A nanobody against a Eurotiomycetes phosphoglycerate mutase

Target phosphoglycerate mutase sequence: MNRKVHLVRHAEGLHNLRDDPTIPDAPLSERGFDLAEDLGRRFIHDNSDSVGAMLVSPLRRAIQTSLAAFPRVLGAAHYPVNSGRGVRTGGVTLLLDPDLQEISSLACNVGSPPRELLEEFPEMGAQIGGLPSRWFEKTGLWSPARAAVAQRKIRILQRLWDVSEELQSSPDGREDIVVVTHEGIILVLVPDAEVPMGAYRTFTLVKAGTEIVLR

Starting nanobody (VHH) sequence: QVQLVETGGGLVQAGGSLRLSCAASGNTFEIAMMGWYRQAPGKQRELVAAITISGVSVYADSVQGRFTISRDNAKNAVYLQMNSLTPEDTAVYFCNAWVLPRSVIGRQETYWGQGTQVTVSS

Predicted starting complex, target first:
């Protein structure tokens, strides 16, 4: 069984461009949107219709990267009516996962309340409505503390395994998982993995005894 | 499958009010959001207002402060109170529902009603 996971690092955010971490829940820069579109074209060229699931950080720049990069993967319901964007039949559903948010509590890494996300992404209201009410507060499950981050890693890997198991029963045979996240989380999941902004790397999900890893 | 039925459209003088209602039936247990779009003659369909199952709402800039969306989750119904109507509000108003399946292999679906005409005369 080939259990591919594509770890995507969001494209350039305003906080990256301006070297300014005080920008709250920093959005993509204009160049970031262009990089995301280029990422999507390269991804489709190399991976040809293999994606069955997409899990995305609820930070604005990750959602923006996903929508800009993957209109040929995501279902049309993710895009404004009349846009002509998104797959009309059989498109993948974008799932928001707070465990995929960036680690630090710098302002650029603190998420937005549900109303603000709904105002920017009205087509994502179903996903936004499913988020825990305090997901963005950097406390509890999503604290930047080392112990909490270690537990996030365990939860993320288990969720990827569960998603991979479900995809094997998919009637269309699309078994790849795309994860759109941040540099810090990528390094937690795969130590020493270097993924440039607006780029991705492909790993295999492996279960050895009780341990799940990306190799 | 979700079926949506709109009521409450009609003819009203500028400055008047109307209340639109939409009831959902069928497989309604996974409806995560309901809302209203409108389409004026010669224009594209546009979002007017939407509300999530938890009560978070959004409005188009052009209707902010004049329109209020509300929801009765027990009845799977959504309502649009439209006040201070102007001729620019004249359109067919469509109820819309969004379904998000629990399974990762499920696909997000949207459903539309047949539309109800709102006409605002000067």
């Amino acid at each position: 069984m080939n259990r591919k996971v594509h770890l995507v690092r969001h494209a350039e955010g305003l906080h990256n461009l301006r070297d300014d971490p005080t920008i709250p829940d920093a959005p993509l820069s204009e160049r970031g949107f262009d990089l995301a579109e280029d990422l999507g074209r390269r991804f489709i060229h190399d991976n040809s219709d293999s994606v069955g699931a997409m899990l995305v950080s609820p930070l604005r720049r990750a959602i923006q990267t996903s929508l800009a990069a993957f209109p040929r993967v995501l279902g049309a319901a993710h895009y404004p009516v009349n846009s002509g964007r998104g797959v009309r039949t059989g498109g993948v559903t974008l799932l928001l996962d707070p465990d995929l948010q960036e680690i630090s509590s710098l302002a650029c890494n603190v998420g937005s309340p549900p109303r603000e996300l709904l105002e920017e992404f009205p087509e994502m209201g179903a996903q936004i409505g499913g988020l825990p009410s305090r997901w963005f507060e950097k406390t509890g499950l999503w604290s930047p503390a080392r112990a909490a981050v270690a537990q996030r890693k365990i939860r993320i890997l288990q969720r990827l395994w569960d998603v991979s198991e479900e995809l094997q029963s998919s009637p269309d045979g699309r078994e790849d998982i795309v994860v759109v996240t941040h540099e810090g989380i990528i390094l937690v999941l795969v130590p020493d993995a270097e993924v440039p902004m607006g780029a991705y790397r492909t790993f295999t999900l492996v279960k050895a005894g009780t341990e799940i890893v990306l190799r | 499958q979700v079926q949506l039925v709109e009521t409450g459209g009609g003819l009203v003088q500028a400055g008047g009010s109307l209340r639109l209602s939409c009831a959902a039936s069928g497989n309604t247990f996974e409806i995560a959001m309901m809302g209203w779009y409108r389409q004026a003659p010669g224009k594209q369909r546009e979002l007017v207002a939407a509300i999530t199952i938890s009560g978070v709402s959004v409005y188009a800039d052009s209707v902010q402060g004049r329109f209020t969306i509300s929801r009765d989750n027990a009845k799977n119904a959504v309502y649009l109170q439209m006040n201070s109507l102007t001729p620019e509000d004249t359109a067919v108003y469509f109820c819309n529902a969004w379904v998000l399946p629990r399974s990762v292999i499920g696909r997000q679906e949207t459903y539309w009603g047949q539309g109800t005409q709102v006409t605002v005369s000067s």

The site combined helices and loops. The binder's CDR1 and CDR2 faced the target stretch from P114 to G129, while CDR3 reached target A77, the loop from G90 to L95, Q127 and the region from V163 to S170. The framework met target V81, N82 and P122. Numbering runs sequentially along each chain, without an antibody scheme.

All structures and binding outcomes here were predicted by computation, and none was measured. Each step was built on and compared with the current lead, the best design up to that point.

In step 1, Q108L in CDR3 was expected to enhance affinity greatly. The glutamine had rested against target A77 and hydrogen-bonded to Q127. Leucine gave up that bond but lay against target A77, H78 and T93, keeping the backbone hydrogen bond to T93. A nonpolar side chain probably suited this patch because it could cover methyl groups and a ring without burying a polar amide. This variant became the current lead.

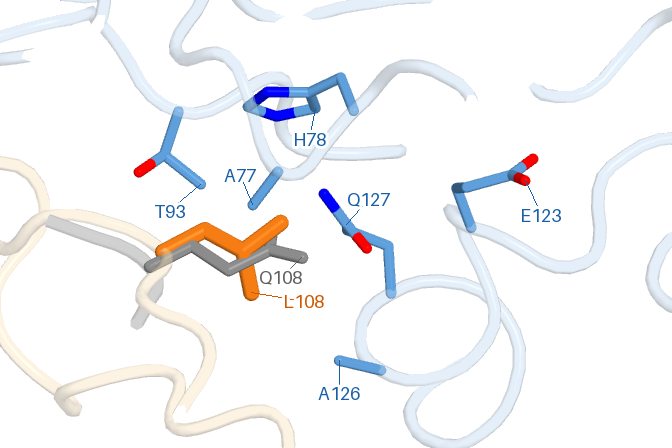
Q108L near target A77, H78, T93 and Q127, with the old side chain gray, the new one orange and target residues blue. Throughout, dashed lines are the polar contacts of just the one model drawn; some don't hold up in repeat predictions, and the text doesn't count them.

Step 2 tried S103Y in CDR3, which was predicted to be very harmful. Serine had hydrogen-bonded to target E166, whereas tyrosine only grazed it. Binder I105 gained a backbone bond to E166, but binder T110 lost contact with target A77. The large ring apparently could not place its hydroxyl where serine had, and the lead kept S103.

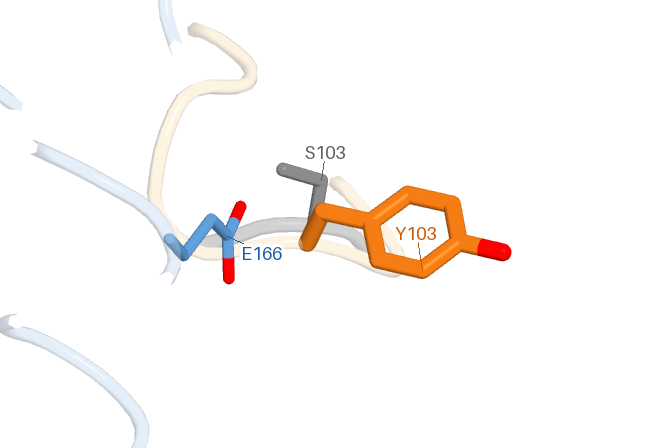
S103Y beside target E166.

For S57D in CDR2, step 3, the prediction was essentially no change in affinity. Aspartate retained the backbone hydrogen bond to target R115 and added a salt bridge with it. Exposed charge pairs often gain little over contact with water, which may have applied here. The substitution was not carried forward.

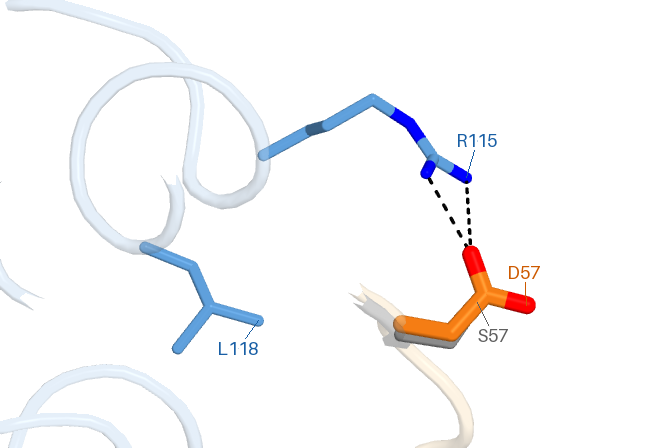
S57D with target R115 and L118.

Step 4 paired L100I with L108A, both in CDR3, and was expected to reduce affinity sharply. The leucines had touched target A126 and Q127, and target A77, H78 and T93, respectively. The variant could not be placed reliably on the target and was dropped. Alanine may have left the patch at 108 underfilled, but its effect could not be separated from that of the isoleucine.

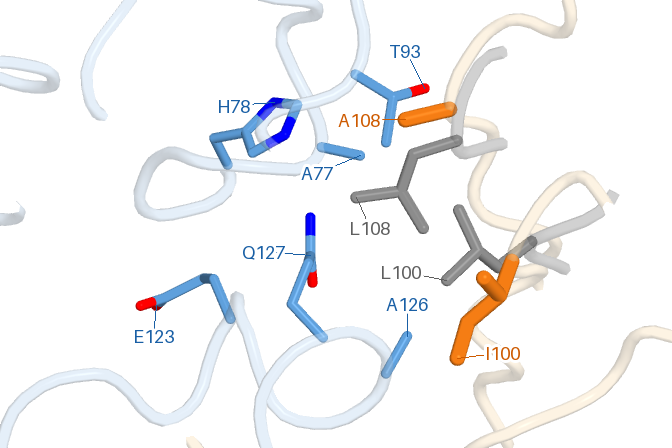
L100I and L108A among target A77, H78, T93, A126 and Q127.

S54L in CDR2, step 5, was predicted to be harmful. Serine and leucine each made only marginal contact with target G129, so the contacts did not explain the loss. Serine stayed.

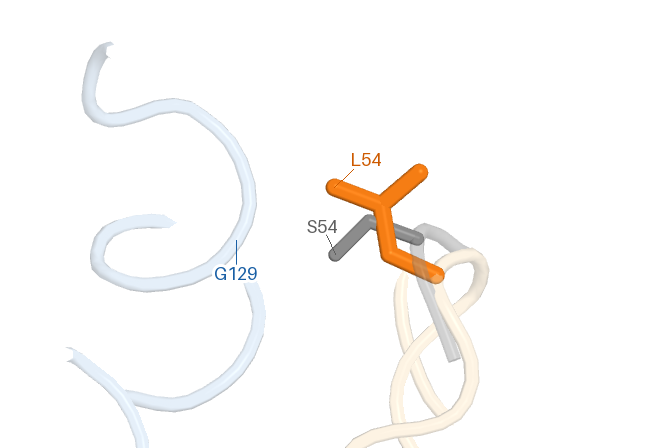
S54L next to target G129.

Step 6 combined A32G in CDR1 with V56I in CDR2, and the pair was predicted to be helpful. Alanine had sat against target A126, while glycine only brushed G125 and A126. Isoleucine kept valine's contacts with target R115 and L118 and extended to P114. Binder S54 also gained a hydrogen bond to the backbone of target G129. Wider nonpolar coverage and a closer fit of CDR2 were plausible reasons, though neither substitution was tested alone. Both joined Q108L in the current lead.

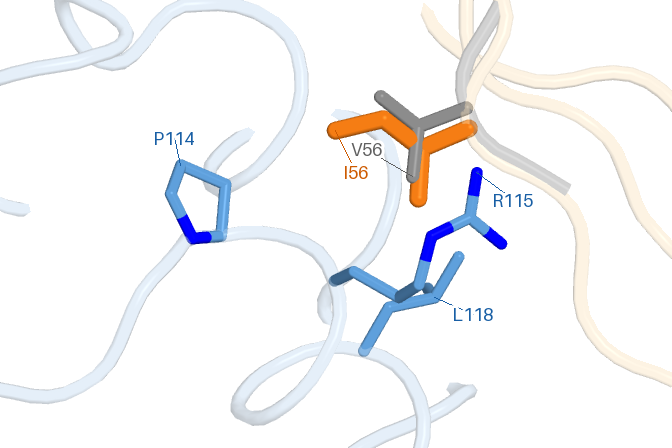
V56I with target P114, R115 and L118.

A large drop in affinity was expected from T52E with I56P, the CDR2 pair of step 7. Threonine had nestled against target L118, G125 and G129, and isoleucine against target P114, R115 and L118. No dependable binding arrangement emerged. A charge against that uncharged surface, a proline constraining the loop, or both could have been responsible. Neither was kept.

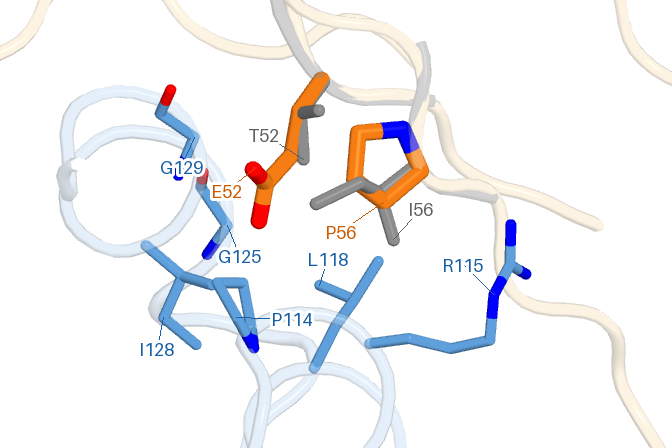
T52E and I56P, laid onto the earlier design's pose, near target P114, R115, L118, G125 and G129.

In step 8, S54F in CDR2 and G106R in CDR3 were together predicted to be very harmful. Phenylalanine touched target G129 but lacked serine's hydrogen bond to it, and arginine lost glycine's backbone bond to target T93. Binder T52 also parted from target L118 and G129, and binder I56 from target P114. Added bulk may have pushed the loops out of place despite new contacts elsewhere in CDR3. The lead was unchanged.

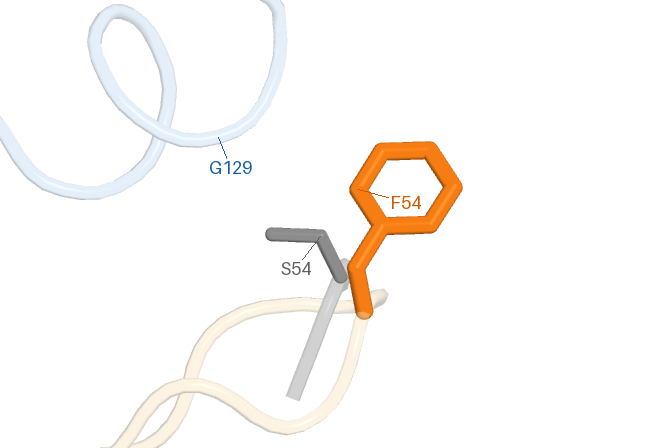
S54F beside target G129.

Step 9 introduced V104P and R107K in CDR3, a combination predicted to be harmless but no improvement. Proline still met target V163 and E166, though it lost valine's contact with L95 and backbone bond to E166. Lysine lay against target G90 as arginine had. The compact ring and the similar positive side chain seemed adequate stand-ins, but were not adopted.

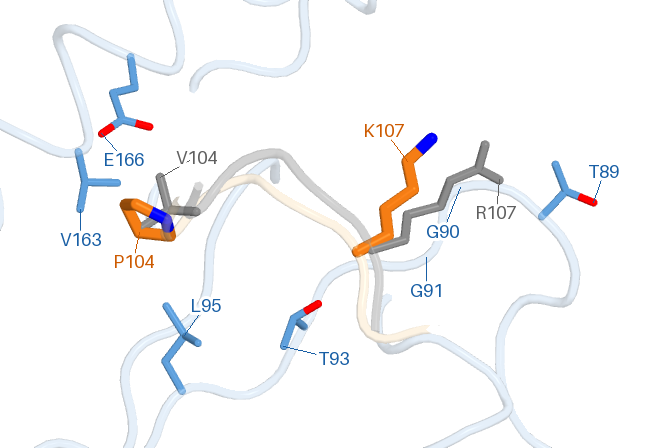
V104P and R107K with target G90, L95, V163 and E166.

V58N in CDR2 with I105K in CDR3, step 10, was expected to reduce affinity greatly. Valine had touched target L118, and isoleucine target E166, L167 and S170. The modelled complex was too uncertain to give new contacts. Each substitution put a polar group where a hydrophobic side chain had met a target leucine, so either might have contributed. Both were discarded.

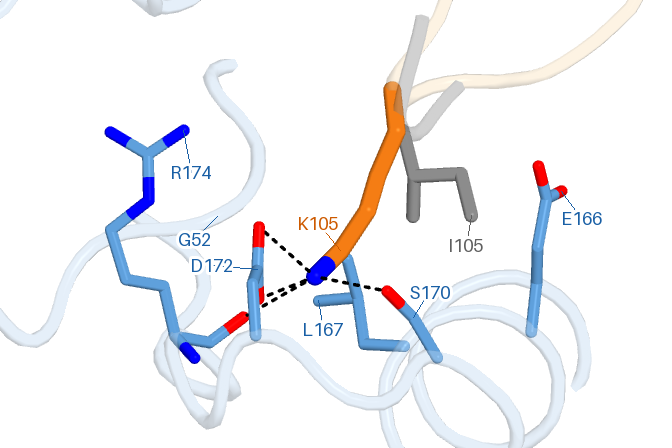
I105K near target E166, L167, S170 and D172.

Step 11, V58P in CDR2 plus R107L in CDR3, was predicted to be very harmful. Proline kept valine's contact with target L118, and leucine kept arginine's with target G90, leaving the result unexplained by contacts. Backbone strain or the lost positive charge were possible causes. The pair was set aside.

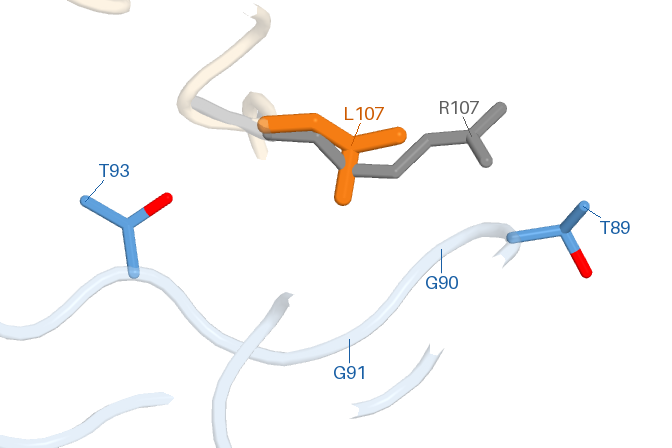
R107L by target G90, G91 and T93.

The CDR2 substitutions T52I and S57Y of step 12 were expected to lower affinity substantially. Of threonine's partners, target L118, G125 and G129, isoleucine kept only G129. Serine had skimmed target R115 and L118, while tyrosine found no lasting partner. Binder S54 lost its bond to target G129, and framework Q44 and R45 left target N82. These scattered changes suggested that the nanobody had reseated, and the lead stood.

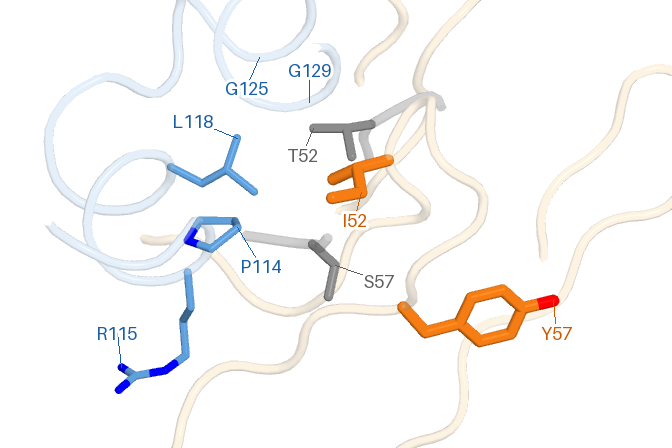
T52I and S57Y with target R115, L118, G125 and G129.

Step 13 joined I56P in CDR2 to L100F in CDR3, with a predicted reduction in affinity. Phenylalanine reached beyond leucine's partner, target A126, to T93, L95 and Q127. Proline, however, retained only faint contact with target P114 and L118 and lost R115. The loss at 56 may have outweighed the broader contact at 100, although phenylalanine was never tested alone. Neither went forward.

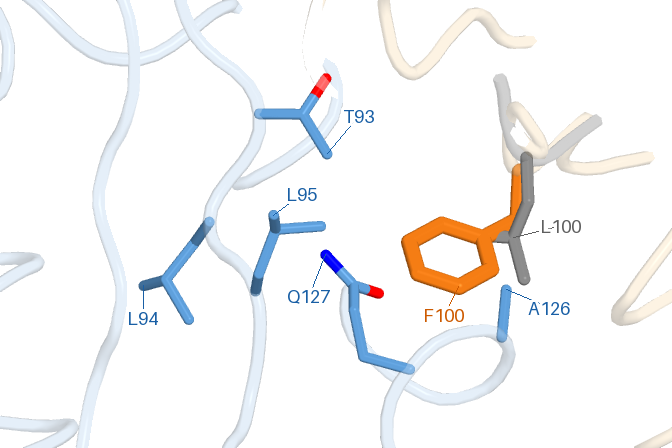
L100F among target T93, L95, A126 and Q127.

W98Q in CDR3, step 14, was predicted to be neutral. Tryptophan had been only loosely near target A77, E123 and A126. Glutamine touched A126 and hydrogen-bonded to the backbone of both E123 and A126. The new bonds perhaps only repaid the cost of stripping water from the amide. W98 remained.

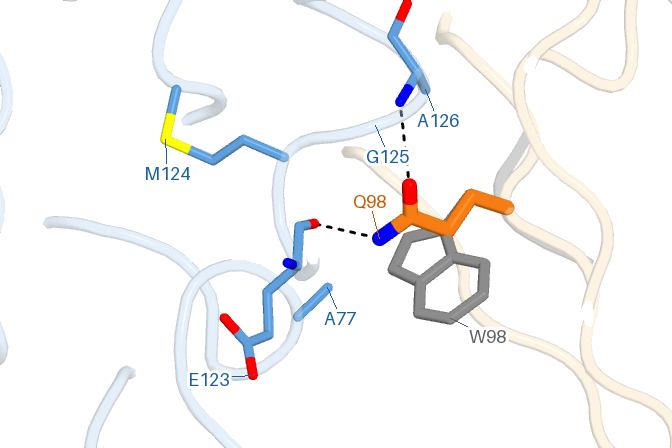
W98Q with target A77, E123 and A126.

In step 15, I105F in CDR3 was expected to reduce affinity sharply. Phenylalanine touched the same target residues as isoleucine, E166, L167 and S170, but the binder shifted. It gained contacts around target G129, while the framework lost target N82 and binder T52 lost target L118. The ring probably fitted only at the expense of the wider interface, and it was not kept.

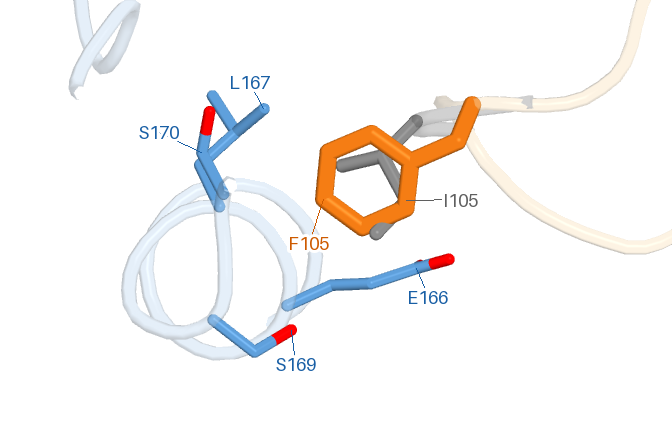
I105F against target E166, L167 and S170.

Step 16 tested I105R at the same position, and it was predicted to be harmful. Arginine hydrogen-bonded to the backbone of target L167, S170 and R174 and formed a salt bridge with D172. It also lost contact with target E166 and came near the like charge of R174. The polar gains apparently did not replace isoleucine's compact hydrophobic fit, so I105 stayed.

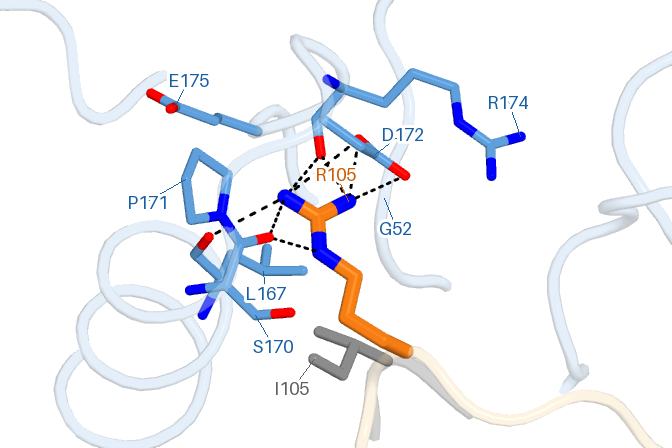
I105R with target L167, S170, D172 and R174.

On its own, T52Y in CDR2, step 17, was predicted to be very harmful. Threonine's contacts with target L118, G125 and G129 gave way to a complex with no trustworthy orientation. Glycines let a partner approach the helix backbone closely, which likely left no room for tyrosine. The lead was retained.

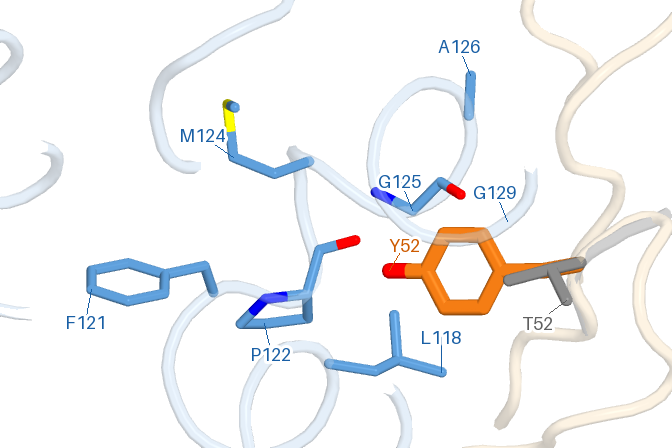
T52Y, laid onto the earlier design's pose, near target L118, G125 and G129.

Step 18 made G32I in CDR1 and T52S in CDR2, for an expected large loss of affinity. Glycine had lightly touched target G125 and A126, with threonine against target L118, G125 and G129. The prediction did not settle on a credible complex. Isoleucine may have crowded the helix, or serine may have missed threonine's methyl contact. Neither was adopted.

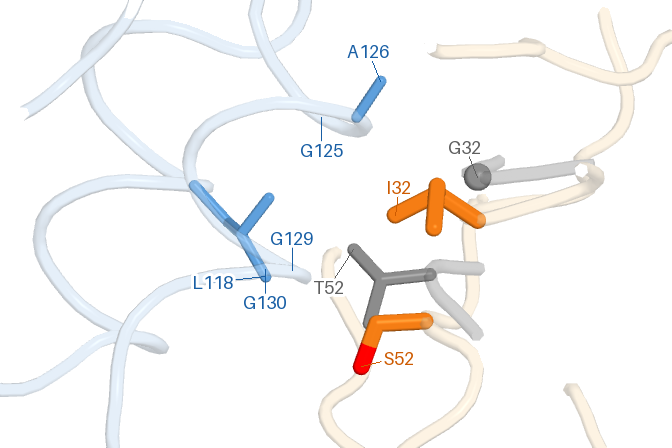
G32I and T52S near target L118, G125, A126 and G129.

The best design overall came from step 6 and carried A32G, V56I and Q108L. Its interface was modelled with confidence, and it was expected to bind far better than the starting nanobody.

Final sequence: QVQLVETGGGLVQAGGSLRLSCAASGNTFEIGMMGWYRQAPGKQRELVAAITISGISVYADSVQGRFTISRDNAKNAVYLQMNSLTPEDTAVYFCNAWVLPRSVIGRLETYWGQGTQVTVSS

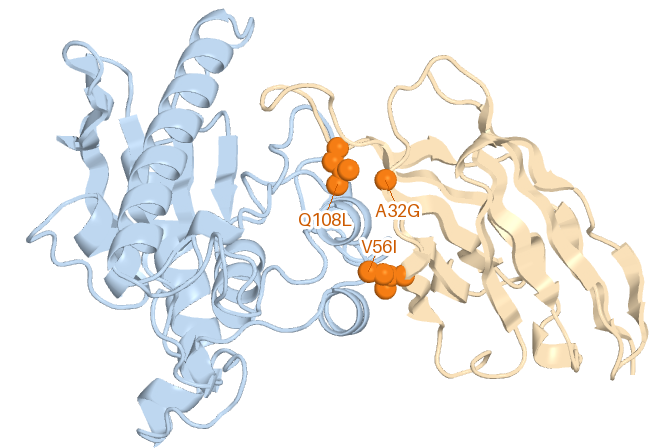
The final complex, with the target pale blue, the binder pale orange and side chains that differ from the start as orange spheres.

The predictions favored aliphatic side chains on this target's small nonpolar patches. The clearest cases were binder L108 against target A77, H78 and T93, and binder I105 against target E166, L167 and S170. Binder I56 and V58 around target L118 fitted the same pattern, though they were changed only in pairs.

Along the target helix from G125 to G129, the predictions favored small residues: glycine at binder position 32 (gained together with I56), threonine at 52 and serine at 54. Every variant that replaced T52 fared much worse. The favored design also kept binder S103 near target E166, backbone bonds from binder G106 and L108 to target T93, and framework contact with target V81 and N82.

The predictions disfavored aromatic rings at binder positions 52, 103 and 105, arginine at 105 and leucine at 54, as well as every combination that put proline at 56 or 58. Aspartate at 57, glutamine at 98 and proline at 104 with lysine at 107 were tolerated, but added salt bridges or hydrogen bonds were not by themselves enough to improve predicted affinity.